Biochemist: The target is the flagellar protein FliJ from Treponema: MKRFNFRLEKLLHLREFYERKAEIELAHAIAYLDSLKLALKNIASLYAQNSQKLNFDGSTVSIDELHSIQNCIIRLNKEKDELINKSVQAQIIIDEKRKIYIEAASKRKAISKLKEKKLEEWKKENIKAEDDFIDDLVTYKTAVTG

The starting antibody Fv is: VH: QVQLQESGPGLVKPSETLSLTCTVSGFSLSGSHVHWVRQAPGKGLEWLGVISSAGIPFYNTPFTSRLTISVDTSKNQFSLKLSSVTAADTAVYYCARSYMYYFDHWGQGTLVTVSS VL: EIVLTQSPDFQSVTPKEKVTITCRASQSVDGLLHWYQQKPDQSPKLLIKHASTLASGIPSRFSGSGSGTDFTLTINSLEAEDAATYYCQQSEDFPYTFGQGTKLEIK

Computed backbone of the complex, before any changes:
Amino acid sequence: MKRFNFRLEKLLHLREFYERKAEIELAHAIAYLDSLKLALKNIASLYAQNSQKLNFDGSTVSIDELHSIQNCIIRLNKEKDELINKSVQAQIIIDEKRKIYIEAASKRKAISKLKEKKLEEWKKENIKAEDDFIDDLVTYKTAVTG
Amino acid sequence: QVQLQESGPGLVKPSETLSLTCTVSGFSLSGSHVHWVRQAPGKGLEWLGVISSAGIPFYNTPFTSRLTISVDTSKNQFSLKLSSVTAADTAVYYCARSYMYYFDHWGQGTLVTVSS
Amino acid sequence: EIVLTQSPDFQSVTPKEKVTITCRASQSVDGLLHWYQQKPDQSPKLLIKHASTLASGIPSRFSGSGSGTDFTLTINSLEAEDAATYYCQQSEDFPYTFGQGTKLEIK
Repeated sequence: MKRFNFRLEKLLHLREFYERKAEIELAHAIAYLDSLKLALKNIASLYAQNSQKLNFDGSTVSIDELHSIQNCIIRLNKEKDELINKSVQAQIIIDEKRKIYIEAASKRKAISKLKEKKLEEWKKENIKAEDDFIDDLVTYKTAVTG
Repeated sequence: QVQLQESGPGLVKPSETLSLTCTVSGFSLSGSHVHWVRQAPGKGLEWLGVISSAGIPFYNTPFTSRLTISVDTSKNQFSLKLSSVTAADTAVYYCARSYMYYFDHWGQGTLVTVSS
Repeated sequence: EIVLTQSPDFQSVTPKEKVTITCRASQSVDGLLHWYQQKPDQSPKLLIKHASTLASGIPSRFSGSGSGTDFTLTINSLEAEDAATYYCQQSEDFPYTFGQGTKLEIK
């Protein structure tokens, strides 16, 4: 039986390598944006907690406590604005990395499809030869037993 | 080869703290996050929280007062602590890796039973 | 938080038939909707990522479609091994959420 041999196997492996490299770079960019989203969620939680202190504990509040809460809210707003700005920049980078990944995946897929096509052609050749042998065997068995 | 494995005690008494460890291997923490998900017997999947490799966690709302998730990147270990447990916390606990927004690998899960 | 509602909760089906499971999000998740299969006493297994991309090693009889708020998982010709519970999951915003699950049984 002949072994299947794909002439462009080395090129396929090279394109698989570039596709994986682009995927990893995209994954790193996505993870960075996720980290920014996590930080924004934490800021939102701290903002809500400090806002509740201003409303919930309205019976007696010292001036030092009010200044501390207000300063915390101001700091949280500044951090929020910085993280939103970083998130916009991170999304731009993700969009660039996604384009690179899609192109690399398309180039690899083209070769993979060619390999699949050649494998199907190879199988049809071997199946036809095997089917011809089986048909001869079935015809012999039918004549002997029939 | 990406692997995640949960470990910890299978039995915890009510009002005590559930403590689990997820040991990971075969991937870069800079490209992924590790999440905790649980499943009560016969019930659906419940997302508990996530932590980045930089140690920034986020917890699902029902758990914000009881849940602590931490990471030791030098040991590739993620920890979950859930305080003041009740029978409602009986579940199979999974750690899972998020990669490009989806969970591509899950641990085998560990059953934790909360019972006297 | 984003609520995912699956339909149906349960379905008993004959082998070789087409099965359709839907997942509706309470707000847009764009294409950040993923499908998992979970067999008894096993961890969930990724089937479909990013709404419509088949995960590695998953048979081509599985397919996903949709965007925004309405998503569909289709099993084109059901096999006995497909008896499992199926979950959708969104990753548009934290907290991540799962649908309640759809249990498929084989008649």

Structural biologist: All structures and binding outcomes here are computed predictions, not assay results.

Biochemist: Numbering each chain sequentially, should I expect F to I at heavy-chain position 58 to boost binding?

Structural biologist: No, expect a steep decline from the starting design, our reference. The phenylalanine rests against target L38 and K41, while the variant has no reliable pose. That surface may need a broad aromatic ring.

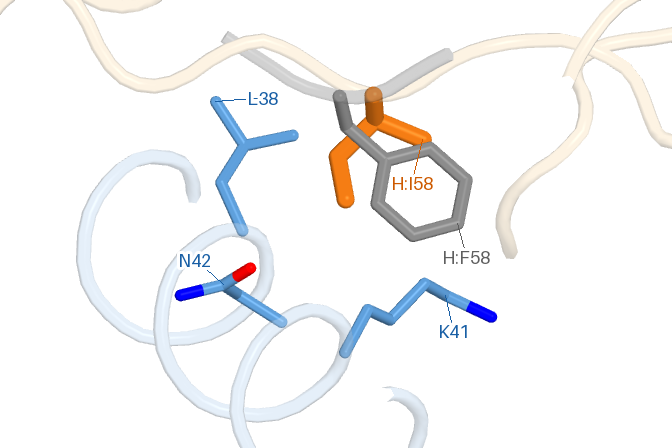
Heavy-chain F to I at position 58 near target L38, K41 and N42, with the old side chain gray, the new orange and target residues blue. Each close-up shows one of several predicted models, with close polar atoms joined by dashes; the description keeps to bonds found in a majority of the models.

Biochemist: Any binding penalty from S to N at heavy-chain position 52?

Structural biologist: Yes, a large predicted penalty. Serine only grazes target S35 and L38, yet the variant cannot be placed confidently. Perhaps nothing bigger fits.

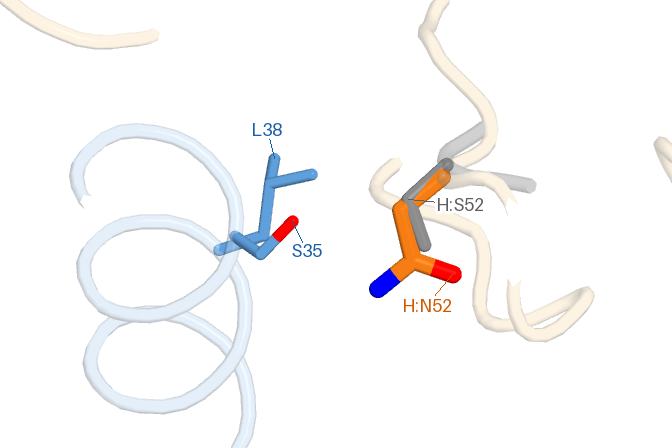
Heavy-chain S to N at position 52, overlaid on the reference pose near target S35 and L38.

Biochemist: How do heavy-chain G to N at position 31 and M to V at 100, plus light-chain F to W at 94, stack up against the reference?

Structural biologist: Far behind in predicted binding, with no dependable pose. Heavy-chain M100 covers target E23, L26, A27 and I30, and light-chain F94 meets target K37, L38 and K41. Either patch could suffer, but the edits cannot be separated.

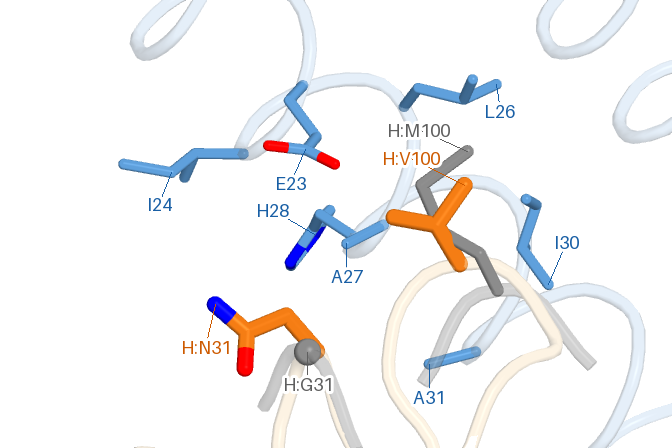
Heavy-chain M to V at position 100 and G to N at 31, near target E23, A27 and H28.

Biochemist: Does I to L at heavy-chain position 56 compromise binding?

Structural biologist: Yes, predicted binding falls. Isoleucine leans on target L38; with leucine, the pose is uncertain. Both are hydrophobic and equal in size, so branching probably matters.

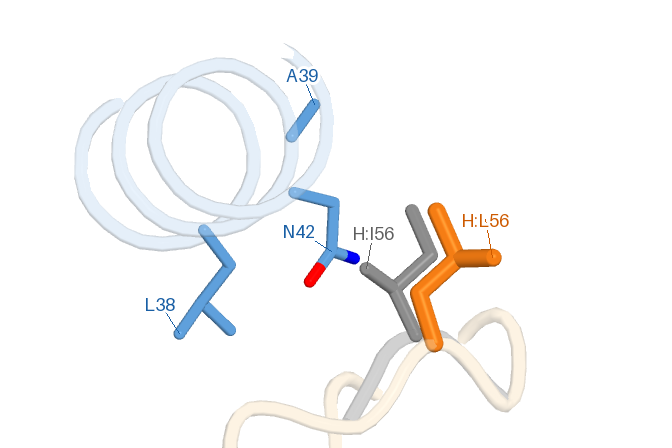
Heavy-chain I to L at position 56, overlaid near target L38, A39 and N42.

Biochemist: Does binding improve with heavy-chain S to N at position 30 and I to V at 56, plus light-chain F to L at 94?

Structural biologist: No, modelled binding declines sharply, without a trustworthy pose. The serine only skims target H28 and A31. The other edits both shrink side chains touching target L38, a possible but unproven cause.

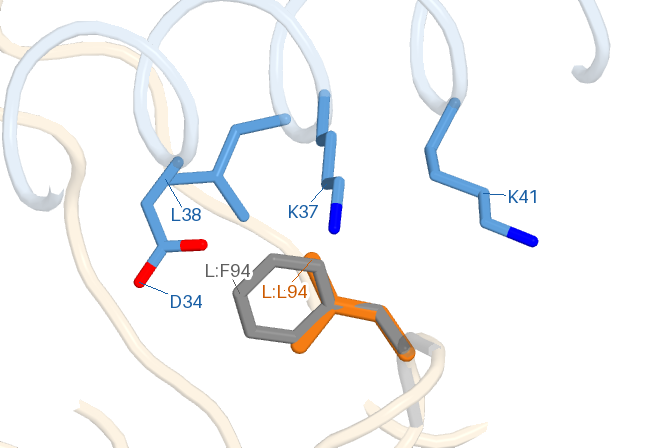
Light-chain F to L at position 94, overlaid near target K37, L38 and K41.

Biochemist: Should I expect a boost from heavy-chain G to N at position 31, H to L at 33 and S to D at 52?

Structural biologist: No, expect a large decline, and the pose is unresolved. Heavy-chain H33 touches target D34 and hydrogen-bonds to the backbone of target A31. Leucine's side chain cannot make that bond, though the other edits may also hurt.

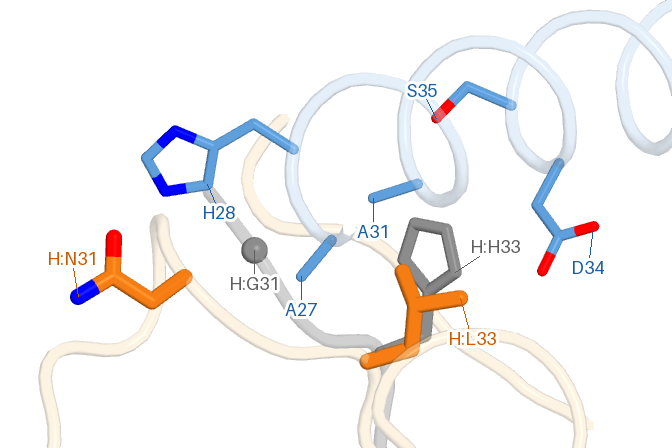
Heavy-chain H to L at position 33 and G to N at 31, overlaid near target H28, A31 and D34.

Biochemist: Any penalty from heavy-chain G to H at position 31, P to T at 57 and F to Y at 58?

Structural biologist: None; a bonus is predicted, and this becomes the reference. Histidine packs against target A27 and H28, which glycine merely brushes. Threonine's backbone hydrogen-bonds to target N42, where proline has no steady contact. Tyrosine keeps a ring against target K41. No single edit can take the credit.

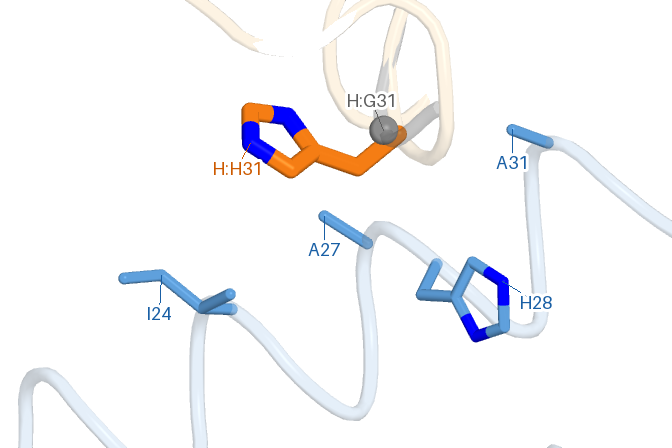
Heavy-chain G to H at position 31, near target I24, A27, H28 and A31.

Biochemist: How do heavy-chain S to L at position 32 and S to Y at 52, plus light-chain F to M at 94, compare?

Structural biologist: Far behind the reference in the predictions, with no convincing pose. The serines lightly touch target A31 and L38, respectively. Added bulk there, or losing the ring against target D34, L38 and K41, could be responsible.

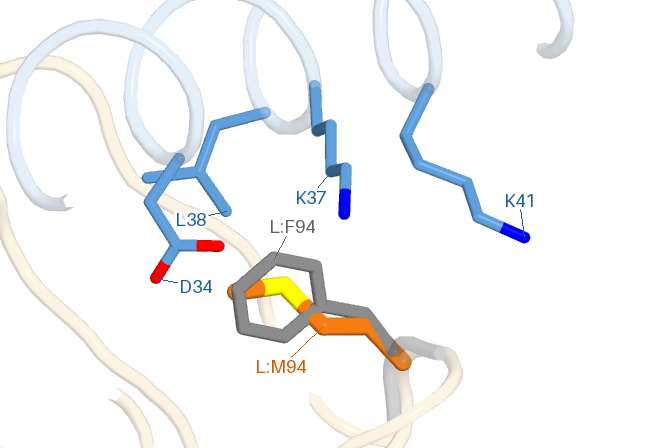
Light-chain F to M at position 94, overlaid near target D34, L38 and K41.

Biochemist: Does H to D at heavy-chain position 33 compromise binding?

Structural biologist: Yes, severely, the prediction says, and no firm pose emerges. Histidine bonds to target A31's backbone and lies against target D34. Aspartate probably forfeits that bond and repels the neighbouring acid.

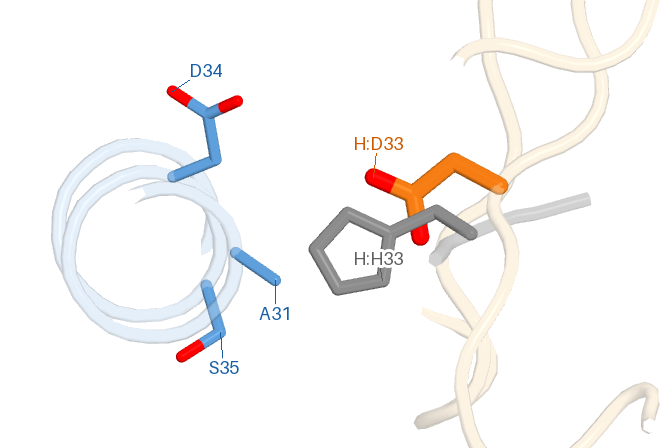
Heavy-chain H to D at position 33, near target A31, D34 and S35.

Biochemist: Compared with the reference, does F to Y at light-chain position 94 improve binding?

Structural biologist: Yes, predicted binding improves, making this the reference. The ring still meets target D34 and L38, and packs against K37 instead of K41, while the backbone bond to K41 survives. Tyrosine and heavy-chain H33 both gain hydrogen bonds to target D34, suggesting the added hydroxyl completes a small polar network.

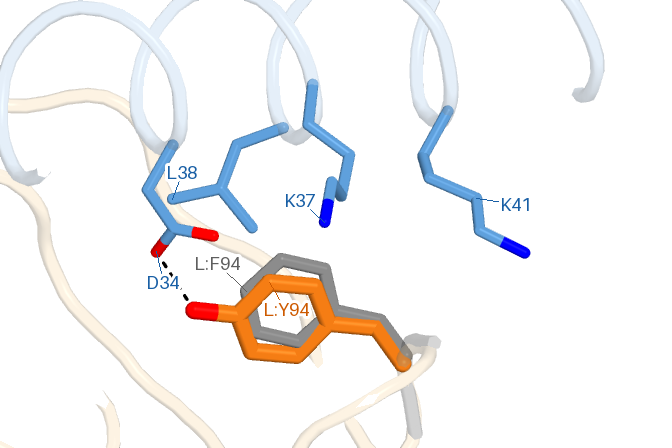
Light-chain F to Y at position 94, near target D34, K37, L38 and K41.

Biochemist: Should I expect Y to I at light-chain position 94 to boost binding?

Structural biologist: No, expect a decline. Isoleucine touches target L38 and K41 and keeps the backbone bond, but target D34 loses its hydrogen bonds and packing with both this position and heavy-chain H33. Hydrophobic contact alone seems a poor substitute.

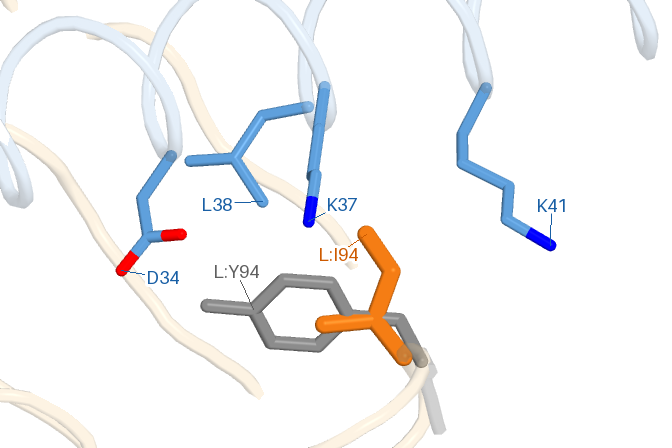
Light-chain Y to I at position 94, near target D34, L38 and K41.

Biochemist: Any penalty from heavy-chain S to E at position 52, T to M at 57 and Y to H at 102?

Structural biologist: Yes, a large computed penalty, with an uncertain pose. Threonine bonds to target N42 through its backbone, and tyrosine only brushes target E23. Crowding at heavy-chain 52 is plausible, but this step doesn't isolate it.

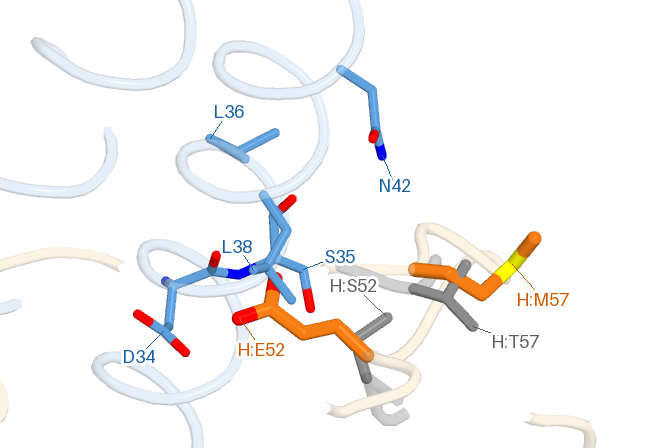
Heavy-chain S to E at position 52 and T to M at 57, overlaid near target S35, L38 and N42.

Biochemist: How does Y to T at heavy-chain position 99 stack up?

Structural biologist: Behind the reference on predicted binding. Tyrosine spans target E23 and A27, whereas the shorter threonine scarcely reaches A27. Heavy-chain H33 also loses its bond to target A31, so the ring may help seat nearby loops.

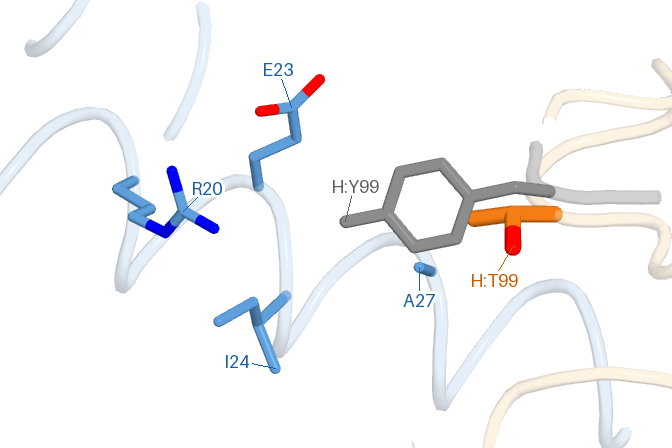
Heavy-chain Y to T at position 99, near target R20, E23 and A27.

Biochemist: Does H to Y at heavy-chain position 31 compromise binding?

Structural biologist: No, it is predicted to roughly match the reference, which keeps histidine. Both rings lie against target I24 and H28; tyrosine adds target A27 without evident benefit.

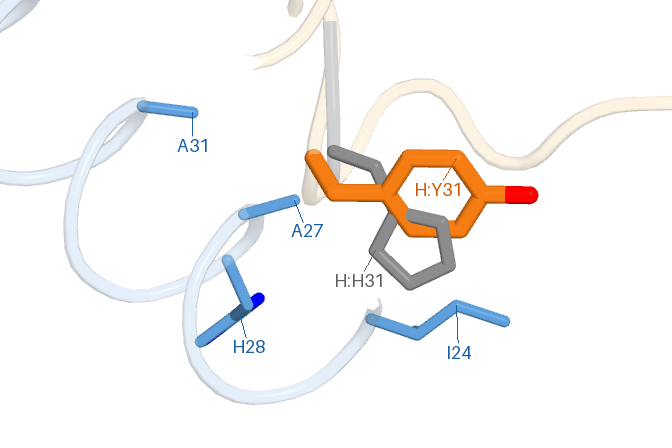
Heavy-chain H to Y at position 31, near target I24, A27 and H28.

Biochemist: Does binding improve with S to R at heavy-chain position 52?

Structural biologist: No, predicted binding drops steeply, leaving no credible pose. Long, charged arginine probably cannot fit where serine sits beside target S35 and L38.

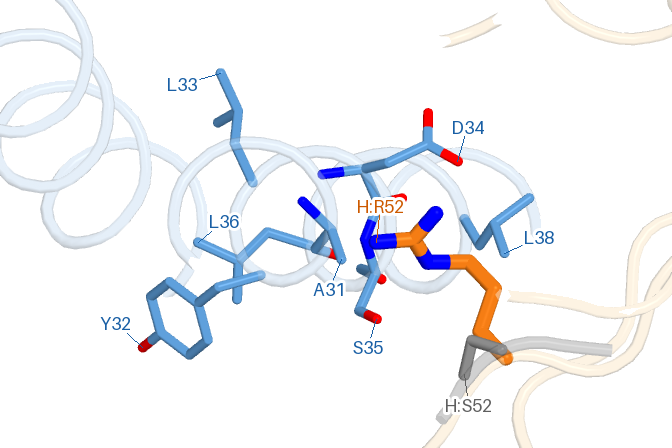
Heavy-chain S to R at position 52, overlaid near target D34, S35 and L38.

Biochemist: Should I expect a boost from heavy-chain Y to K at position 99, M to Y at 100 and Y to M at 101?

Structural biologist: No, expect a large decline and a shifted pose. Lysine leaves target E23 and A27, just grazing A31. The new tyrosine keeps target A27 but trades E23, L26 and I30 for H28 and A31, while methionine holds target I30 and adds D34. Despite gains elsewhere, heavy-chain H31 loses target H28, and heavy-chain H33 loses target A31. Together, the edits seem to unseat the binder.

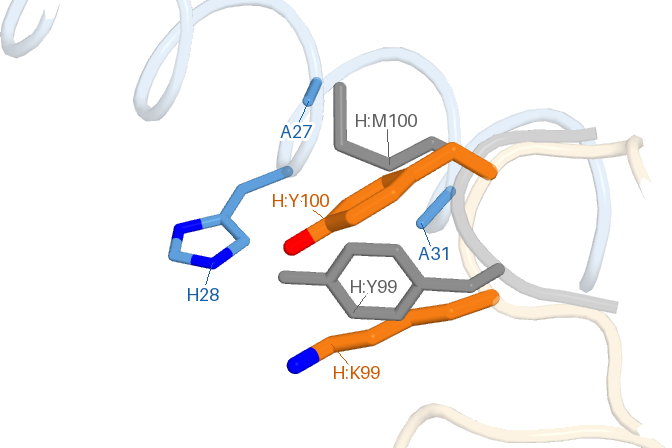
Heavy-chain M to Y at position 100 and Y to K at 99, with the old binder overlaid on the new pose near target A27, H28 and A31.

Biochemist: Which design is best overall?

Structural biologist: The one carrying heavy-chain H31, T57 and Y58 with light-chain Y94. Its predicted binding is far better than the start's, with moderate confidence in the interface: VH: QVQLQESGPGLVKPSETLSLTCTVSGFSLSHSHVHWVRQAPGKGLEWLGVISSAGITYYNTPFTSRLTISVDTSKNQFSLKLSSVTAADTAVYYCARSYMYYFDHWGQGTLVTVSS VL: EIVLTQSPDFQSVTPKEKVTITCRASQSVDGLLHWYQQKPDQSPKLLIKHASTLASGIPSRFSGSGSGTDFTLTINSLEAEDAATYYCQQSEDYPYTFGQGTKLEIK

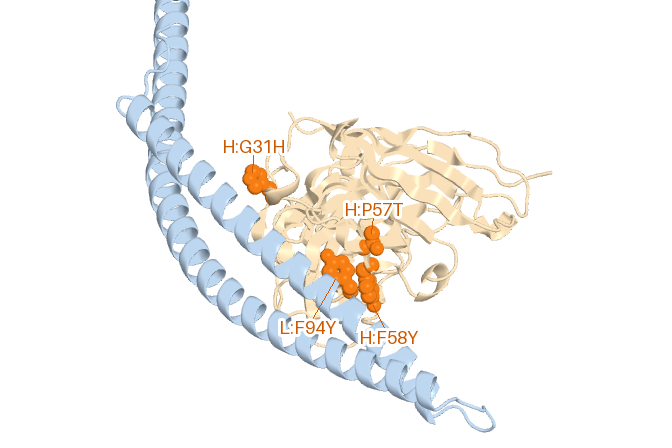
The final complex, with the target pale blue, the binder pale orange and changed side chains as orange spheres.

Biochemist: What does this target want from a binder?

Structural biologist: The predictions favor hydrogen-bonding rings around target D34, namely heavy-chain H33 and light-chain Y94. They favor hydrophobic cover for target L38 from heavy-chain V50, I56 and Y58, alongside light-chain D93's salt bridge to target K41 and heavy-chain T57's backbone bond to target N42. From target E23 to I30, they favor large packing side chains: heavy-chain Y99, M100 and Y101, with histidine or tyrosine at 31. On the heavy chain, avoid enlarging S52, an acid at 33, leucine at 56 and losing the rings at 58 or 99. At light-chain 94, avoid aliphatic replacements.